The target is methylated-DNA-[protein]-cysteine S-methyltransferase.

Target sequence: MEDAGIYARQSDVLGRPVQIGIASGQVIDVSFPERIPDDSGSDHEVLDRVFDYLGGAEDDFADLEVAITVPTDQRDVLKAVCQIPYGETGTTRQVAHMANLDPDDEDDAQTVRSALRANPVPIFVPDHRVEDAPGATPSDVAATLRNVEQS

Starting binder sequence: PEVRLIMRRPNLQILRFKVGEYTVLAVIRESPGYPPVYAIIIEQGKKLHSKIFEGNPEEIARFVERVARGELSDEEVRRKIEEILQ

Computed backbone of the complex, before any changes:
Amino acid sequence: MEDAGIYARQSDVLGRPVQIGIASGQVIDVSFPERIPDDSGSDHEVLDRVFDYLGGAEDDFADLEVAITVPTDQRDVLKAVCQIPYGETGTTRQVAHMANLDPDDEDDAQTVRSALRANPVPIFVPDHRVEDAPGATPSDVAATLRNVEQS
Amino acid sequence: PEVRLIMRRPNLQILRFKVGEYTVLAVIRESPGYPPVYAIIIEQGKKLHSKIFEGNPEEIARFVERVARGELSDEEVRRKIEEILQ
């Protein structure tokens, strides 16, 4: 078994590092820091796949285990976000519907927005594909990811 | 037990601790309007087990805090891990 750890690599496509937190092939955290952490590794199979995807390879990461470490109502929303296909976008109303929430109910709408911002694993849960609300992916990164998927 | 801080951000802390055959990640995540969520990920050999504590995290929070402060013996930590695995 591989040790738990942080892996990070600079992306010229994004203009920032991509950082992933991994335990035994299970992705538990993704972020886009200003610089690579001192204590990170640079090489991991999952990170290689992310960089292939940033280079234009279509990958839905469907074979990877991902830990969505958020409360259940937020986790259900993030699972619905995963239904938006590569190269497409959806709205928060569509996400609410897919999560069996009422987009016209103020509490449900807030749950959708809070889940998007709380997404622990951008790219793997593709909050950048939700076009009308911010997620955990910074706005400039999200725009770049959408452009990559259109190439 | 061997304890290492993997990551600390305002709403996220990840600790790794090792005792005997177990490697454990404690992922502590905060979201506005929710109590902290503790995800305990346990590796034993080739097996991976996880449990998310979200509704009433006080007991697991105390356990993780004591491990981080070095207040528990290897046997006490192993006993709690085995309790979680049940």

All structures and binding outcomes described here are computed predictions, not measurements.

The first variant combines T23I and S31V and is predicted to strengthen binding over the starting design. In a binder loop, Ser31 only grazes target Pro71, Gln74 and Ala118, whereas Val31 packs against Pro71, a nonpolar ring that suits its methyl groups. Binder position 23, on strand 3, makes no steady contact before or after. Valine is thus the likelier contributor, though neither mutation is tested alone. This variant becomes the baseline.

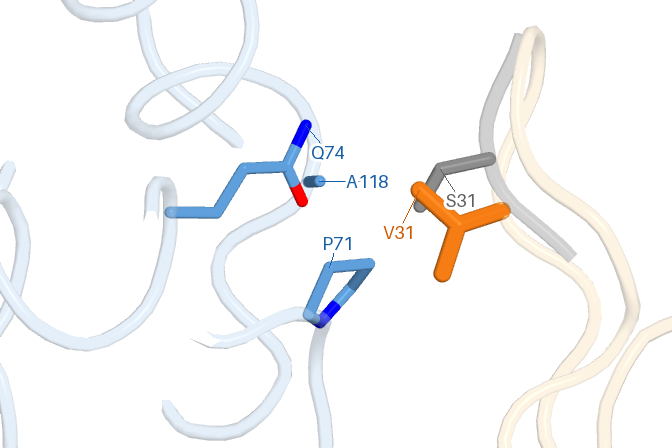
S31V beside target Pro71, Gln74 and Ala118, with the old side chain in gray, the new one in orange and target residues in blue. The close-ups each come from a single predicted structure, whose polar contacts are dashed; the text follows the consensus of the predictions, so the two can differ.

L48T with E54S leaves predicted binding about the same. On binder strand 5, Thr48 loses most of the leucine's contact with target Gln26. In the binder's loop, Ser54 still hydrogen-bonds to target Thr72, but gives up the glutamate's bond to that residue's backbone and its packing there and on Pro71. A new salt bridge from binder Arg16 to target Asp3 may compensate. The baseline stays.

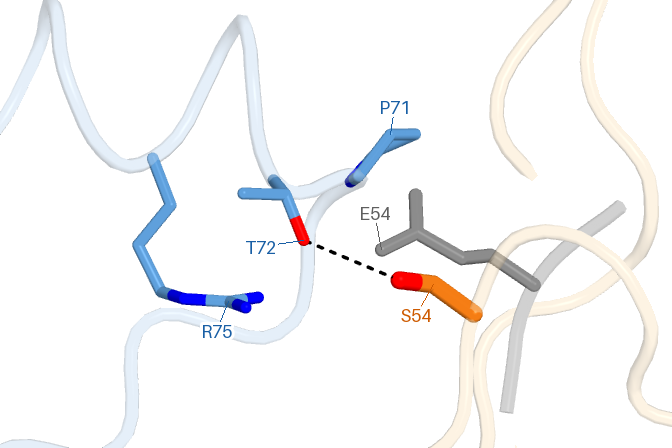
E54S near target Pro71, Thr72 and Arg75.

Together, R16D and E54K are predicted to weaken binding greatly, and no reliable pose emerges. In the baseline, Arg16 on binder strand 2 pairs with target Glu2, and binder Glu54 hydrogen-bonds to target Thr72. Reversing both charges could create repulsion near target Glu2 and Arg75, but the two effects cannot be separated. Neither mutation is kept.

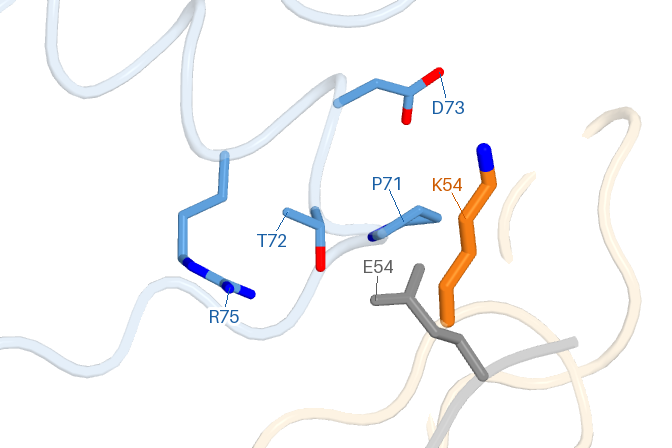
E54K with target Pro71, Thr72, Asp73 and Arg75.

I14V plus L25D is predicted to strengthen binding. On binder strand 3, Leu25 simply rests against target Ala23 and Ser24, while Asp25 hydrogen-bonds to both the serine's backbone and its hydroxyl. On strand 2, Val14 contacts target Ala23 where isoleucine met Ile28. The pose also shifts, bringing binder Met7 onto target Gly5, Gly21 and Ile28. The new hydrogen bonds plausibly help, although the shift may matter too. Both mutations enter the baseline.

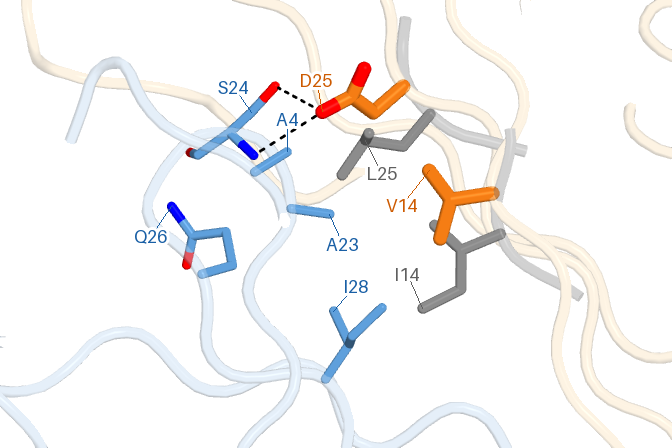
L25D and I14V among target Ala4, Ala23, Ser24, Gln26 and Ile28.

R29Y is predicted to weaken binding sharply. Arg29, on binder strand 3, forms a salt bridge with target Asp29 and hydrogen-bonds to the backbones of Ile28 and Thr69 and to the Thr69 side chain. Tyrosine lies against target Thr69, Val70 and Pro120 but makes none of these polar links, suggesting that bulk cannot replace a charged group with several donors. Arginine stays.

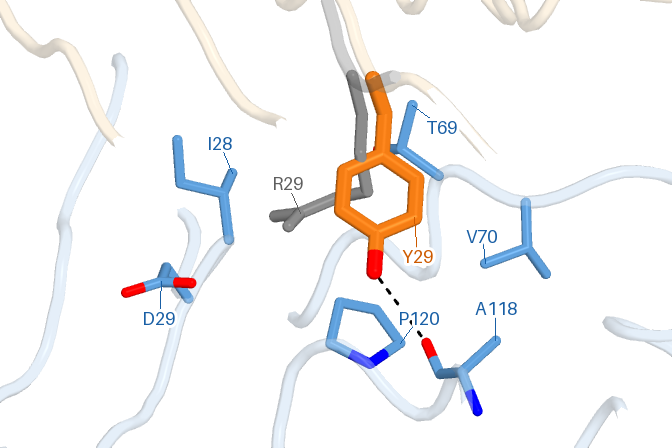
R29Y amid target Ile28, Asp29, Thr69, Val70 and Pro120.

Weaker binding is also predicted for I41T with I52V. On binder strand 4, Ile41 covers target Ala23, Ser24 and Gln26, while threonine reaches only Ser24. On strand 5, Val52 loses the isoleucine's contact with target Ala67 and just brushes Arg75. Both side chains shrink, so reduced packing is a likely cause. The baseline is unchanged.

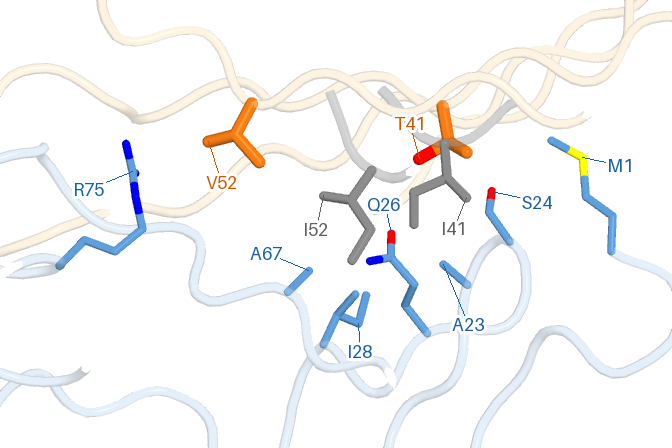
I41T and I52V with target Ala23, Ser24, Gln26, Ala67 and Arg75.

The variant carrying V14R and Y34L is predicted to weaken binding severely and is set aside. It has no dependable pose, so only the old contacts offer clues. Binder Val14 sits against target Ala23, where a long, charged arginine may not fit. In the binder's loop, Tyr34 contacts target Pro71 and Gln74 and gives Asp73 a hydrogen bond that a leucine side chain cannot. Either mutation could be responsible.

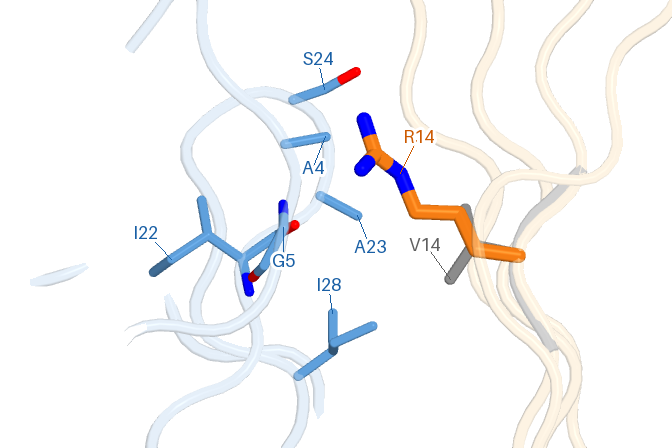
V14R, laid onto the baseline pose, near target Ala4, Ala23, Ser24 and Ile28.

E54D is predicted to strengthen binding. In the current baseline, binder Glu54 engages only target Arg75. Aspartate, one methylene shorter, keeps that salt bridge, packs against target Pro71 and Thr72, and hydrogen-bonds to the threonine's backbone and side chain. The shorter reach appears to let one carboxylate serve both partners. The mutation is carried forward.

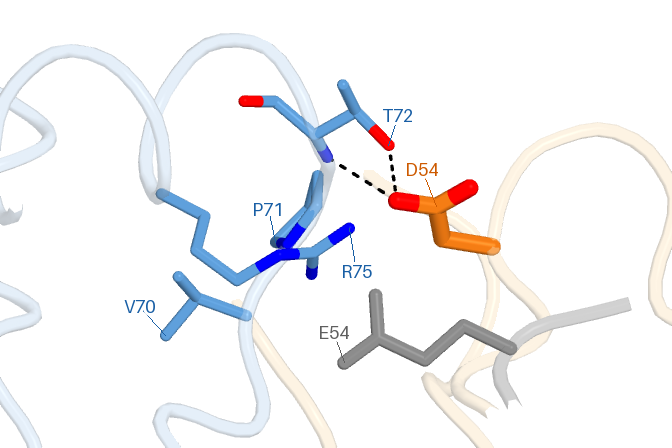
E54D, with the old binder laid onto the new pose, beside target Val70, Pro71, Thr72 and Arg75.

Combining R29M and Y34N is predicted to weaken binding. Binder Met29 touches target Thr69 but lacks the arginine's salt bridge and hydrogen bonds. Binder Asn34 retains target Pro71 while losing the tyrosine's contacts with Asp73 and Gln74. Both losses could contribute, and the pair is dropped.

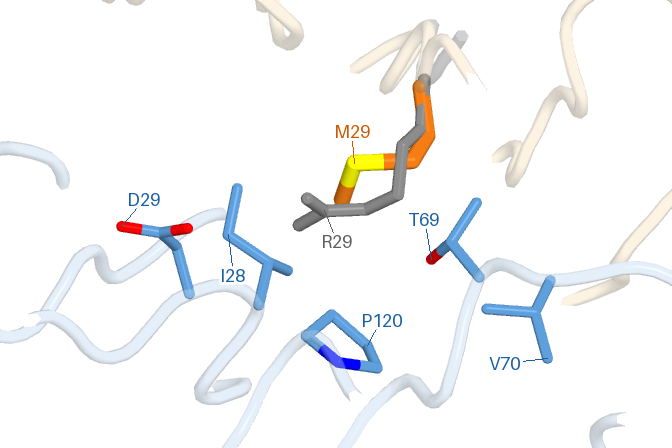
R29M with target Ile28, Asp29, Thr69, Val70 and Pro120.

R16Q makes little difference to predicted binding. In this baseline, binder Arg16 only skims target Ala4 and Ser24, and glutamine likewise skims Ala4. A positive charge seems dispensable here, though the baseline retains arginine.

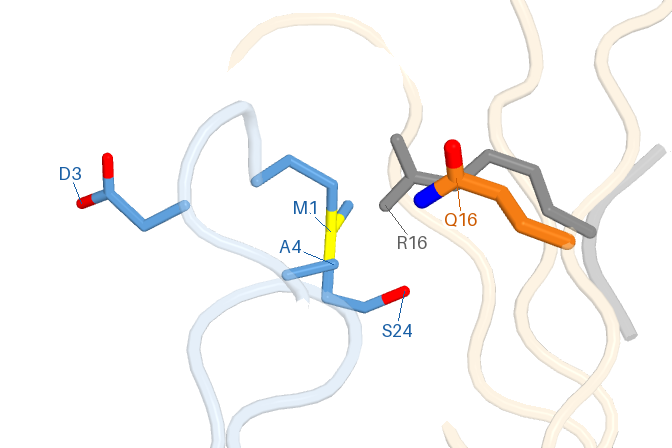
R16Q near target Met1, Asp3, Ala4 and Ser24.

With V27I and I52E, binding is predicted to weaken. On binder strand 3, Ile27 keeps the valine's contact with target Ile28 and adds Thr69. Binder Glu52, however, finds no steady partner, whereas isoleucine lay against target Arg75, so a nearby opposite charge does not guarantee a salt bridge. Binder Asp54 also loses its bond to the backbone of target Thr72. These losses may outweigh the added packing, and neither mutation is adopted.

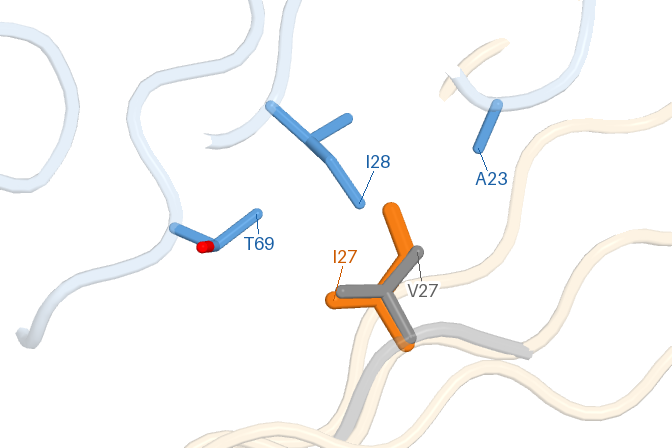
V27I beside target Ala23, Ile28 and Thr69.

M7Q paired with A39H is predicted to weaken binding. On binder strand 1, Met7 spreads over target Gly5, Ile6, Gly21 and Ile28, a surface suited to a flexible, nonpolar side chain. The more polar glutamine holds only Ile6. On strand 4, Ala39 hardly reaches target Thr69, while histidine hydrogen-bonds to it and contacts Ala67. The contacts point to methionine's loss as the cost, without isolating it. The baseline stands.

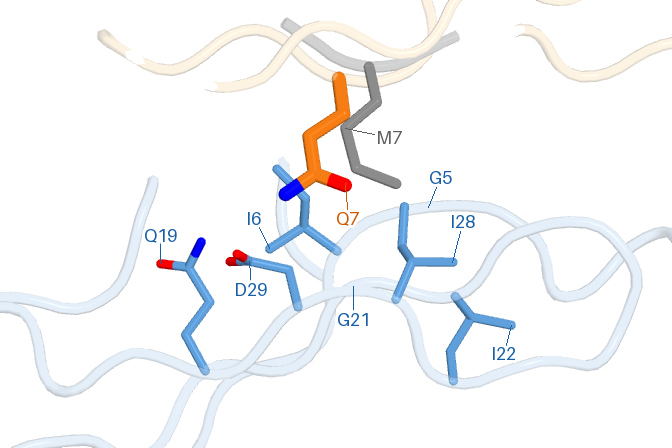
M7Q among target Gly5, Ile6, Gly21, Ile28 and Asp29.

Predicted binding holds about level with S50E and D54E. On binder strand 5, position 50 makes only glancing contact as either residue. Binder Glu54 keeps the hydrogen bonds to target Thr72 but loses the Arg75 salt bridge. New packing by binder Val27 and Ala39 on target Thr69 may offset this, so aspartate's advantage could depend on context. The baseline keeps Ser50 and Asp54.

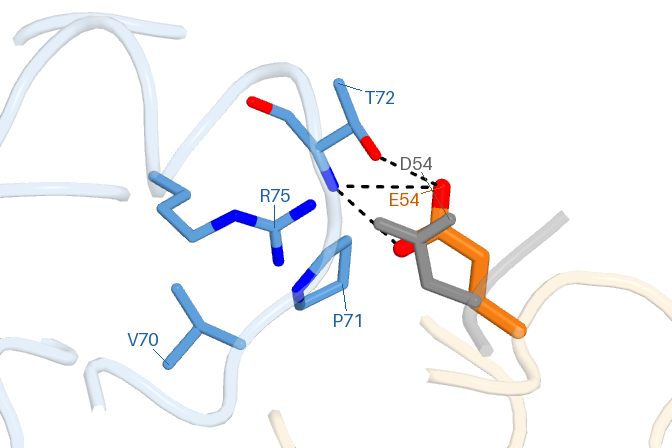
D54E next to target Val70, Pro71, Thr72 and Arg75.

I41F is predicted to strengthen binding. Binder Phe41 preserves the isoleucine's contacts with target Ser24 and Gln26 and extends to Ala67. The broad ring probably fills more of this surface, consistent with the poorer result for the variant containing the smaller threonine. Phenylalanine joins the baseline.

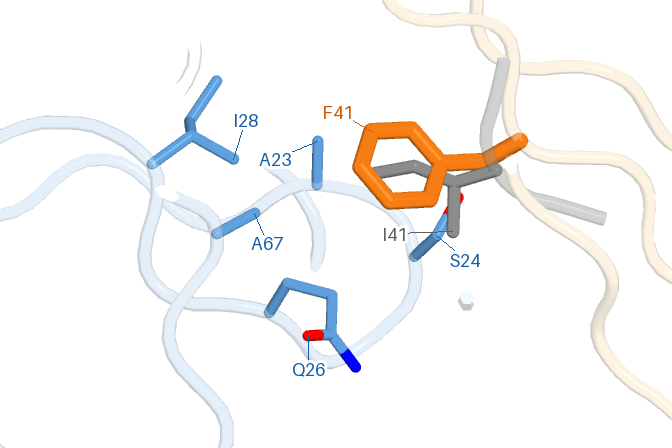
I41F with target Ala23, Ser24, Gln26, Ile28 and Ala67.

On its own, A39H has no clear effect on predicted binding. Binder Ala39 now already packs against target Thr69. Histidine adds a hydrogen bond to that threonine, but binder Arg29 loses its bond to the same side chain, perhaps an even trade. This supports M7Q as the liability in the earlier pair, although the baselines differ. Alanine remains.

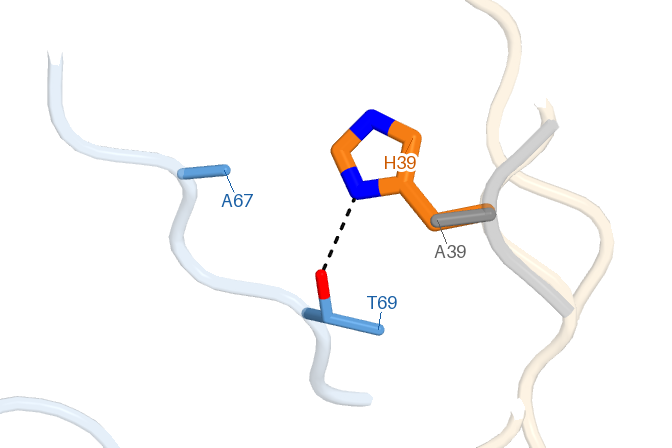
A39H beside target Ala67 and Thr69.

R29M alone is predicted to weaken binding greatly and is not kept. Binder Met29 rests on target Thr69, without the salt bridge to Asp29, the hydrogen bonds to Ile28 and Thr69, or the Pro120 contact. As with tyrosine, losing the polar network is the likely cause. The contacts do not explain why the earlier pairing with Y34N, on a different baseline, costs less.

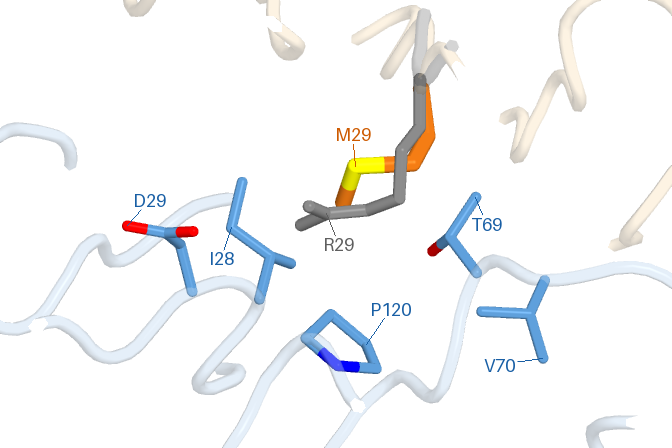
R29M amid target Ile28, Asp29, Thr69, Val70 and Pro120.

The best design is the I41F variant, which also carries I14V, T23I, L25D, S31V and E54D. Its interface is confidently modelled, and it is predicted to bind far more strongly than the start.

Final binder sequence: PEVRLIMRRPNLQVLRFKVGEYIVDAVIREVPGYPPVYAIFIEQGKKLHSKIFDGNPEEIARFVERVARGELSDEEVRRKIEEILQ

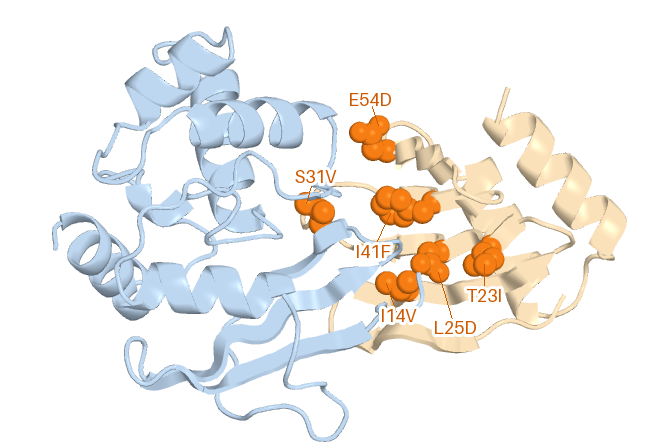
The whole final complex, with the target in pale blue, the binder in pale orange and side chains that differ from the start as orange spheres.

The predictions most clearly favor arginine at binder position 29, where it links target Asp29, Ile28 and Thr69. They also favor aspartate at binder position 54, facing target Thr72 and Arg75, although serine and glutamate are tolerated in paired mutations. Aspartate at binder position 25, bonding to target Ser24, is favored together with a compact valine at 14.

Around these polar anchors, the favored binder has phenylalanine at 41 spanning target Ser24, Gln26 and Ala67. Less directly, paired mutations support methionine at 7 over the target's glycines and isoleucines, valine at 31 and tyrosine at 34 around target Pro71, and isoleucine at 52 against target Arg75. The mutations tried at binder positions 16, 39, 48 and 50 show no predicted gain. The predictions argue against trading binder Arg29 for packing alone and, more tentatively, against reversing the charges at 16 and 54, crowding position 14, or placing smaller or more polar side chains at 7, 34, 41 and 52.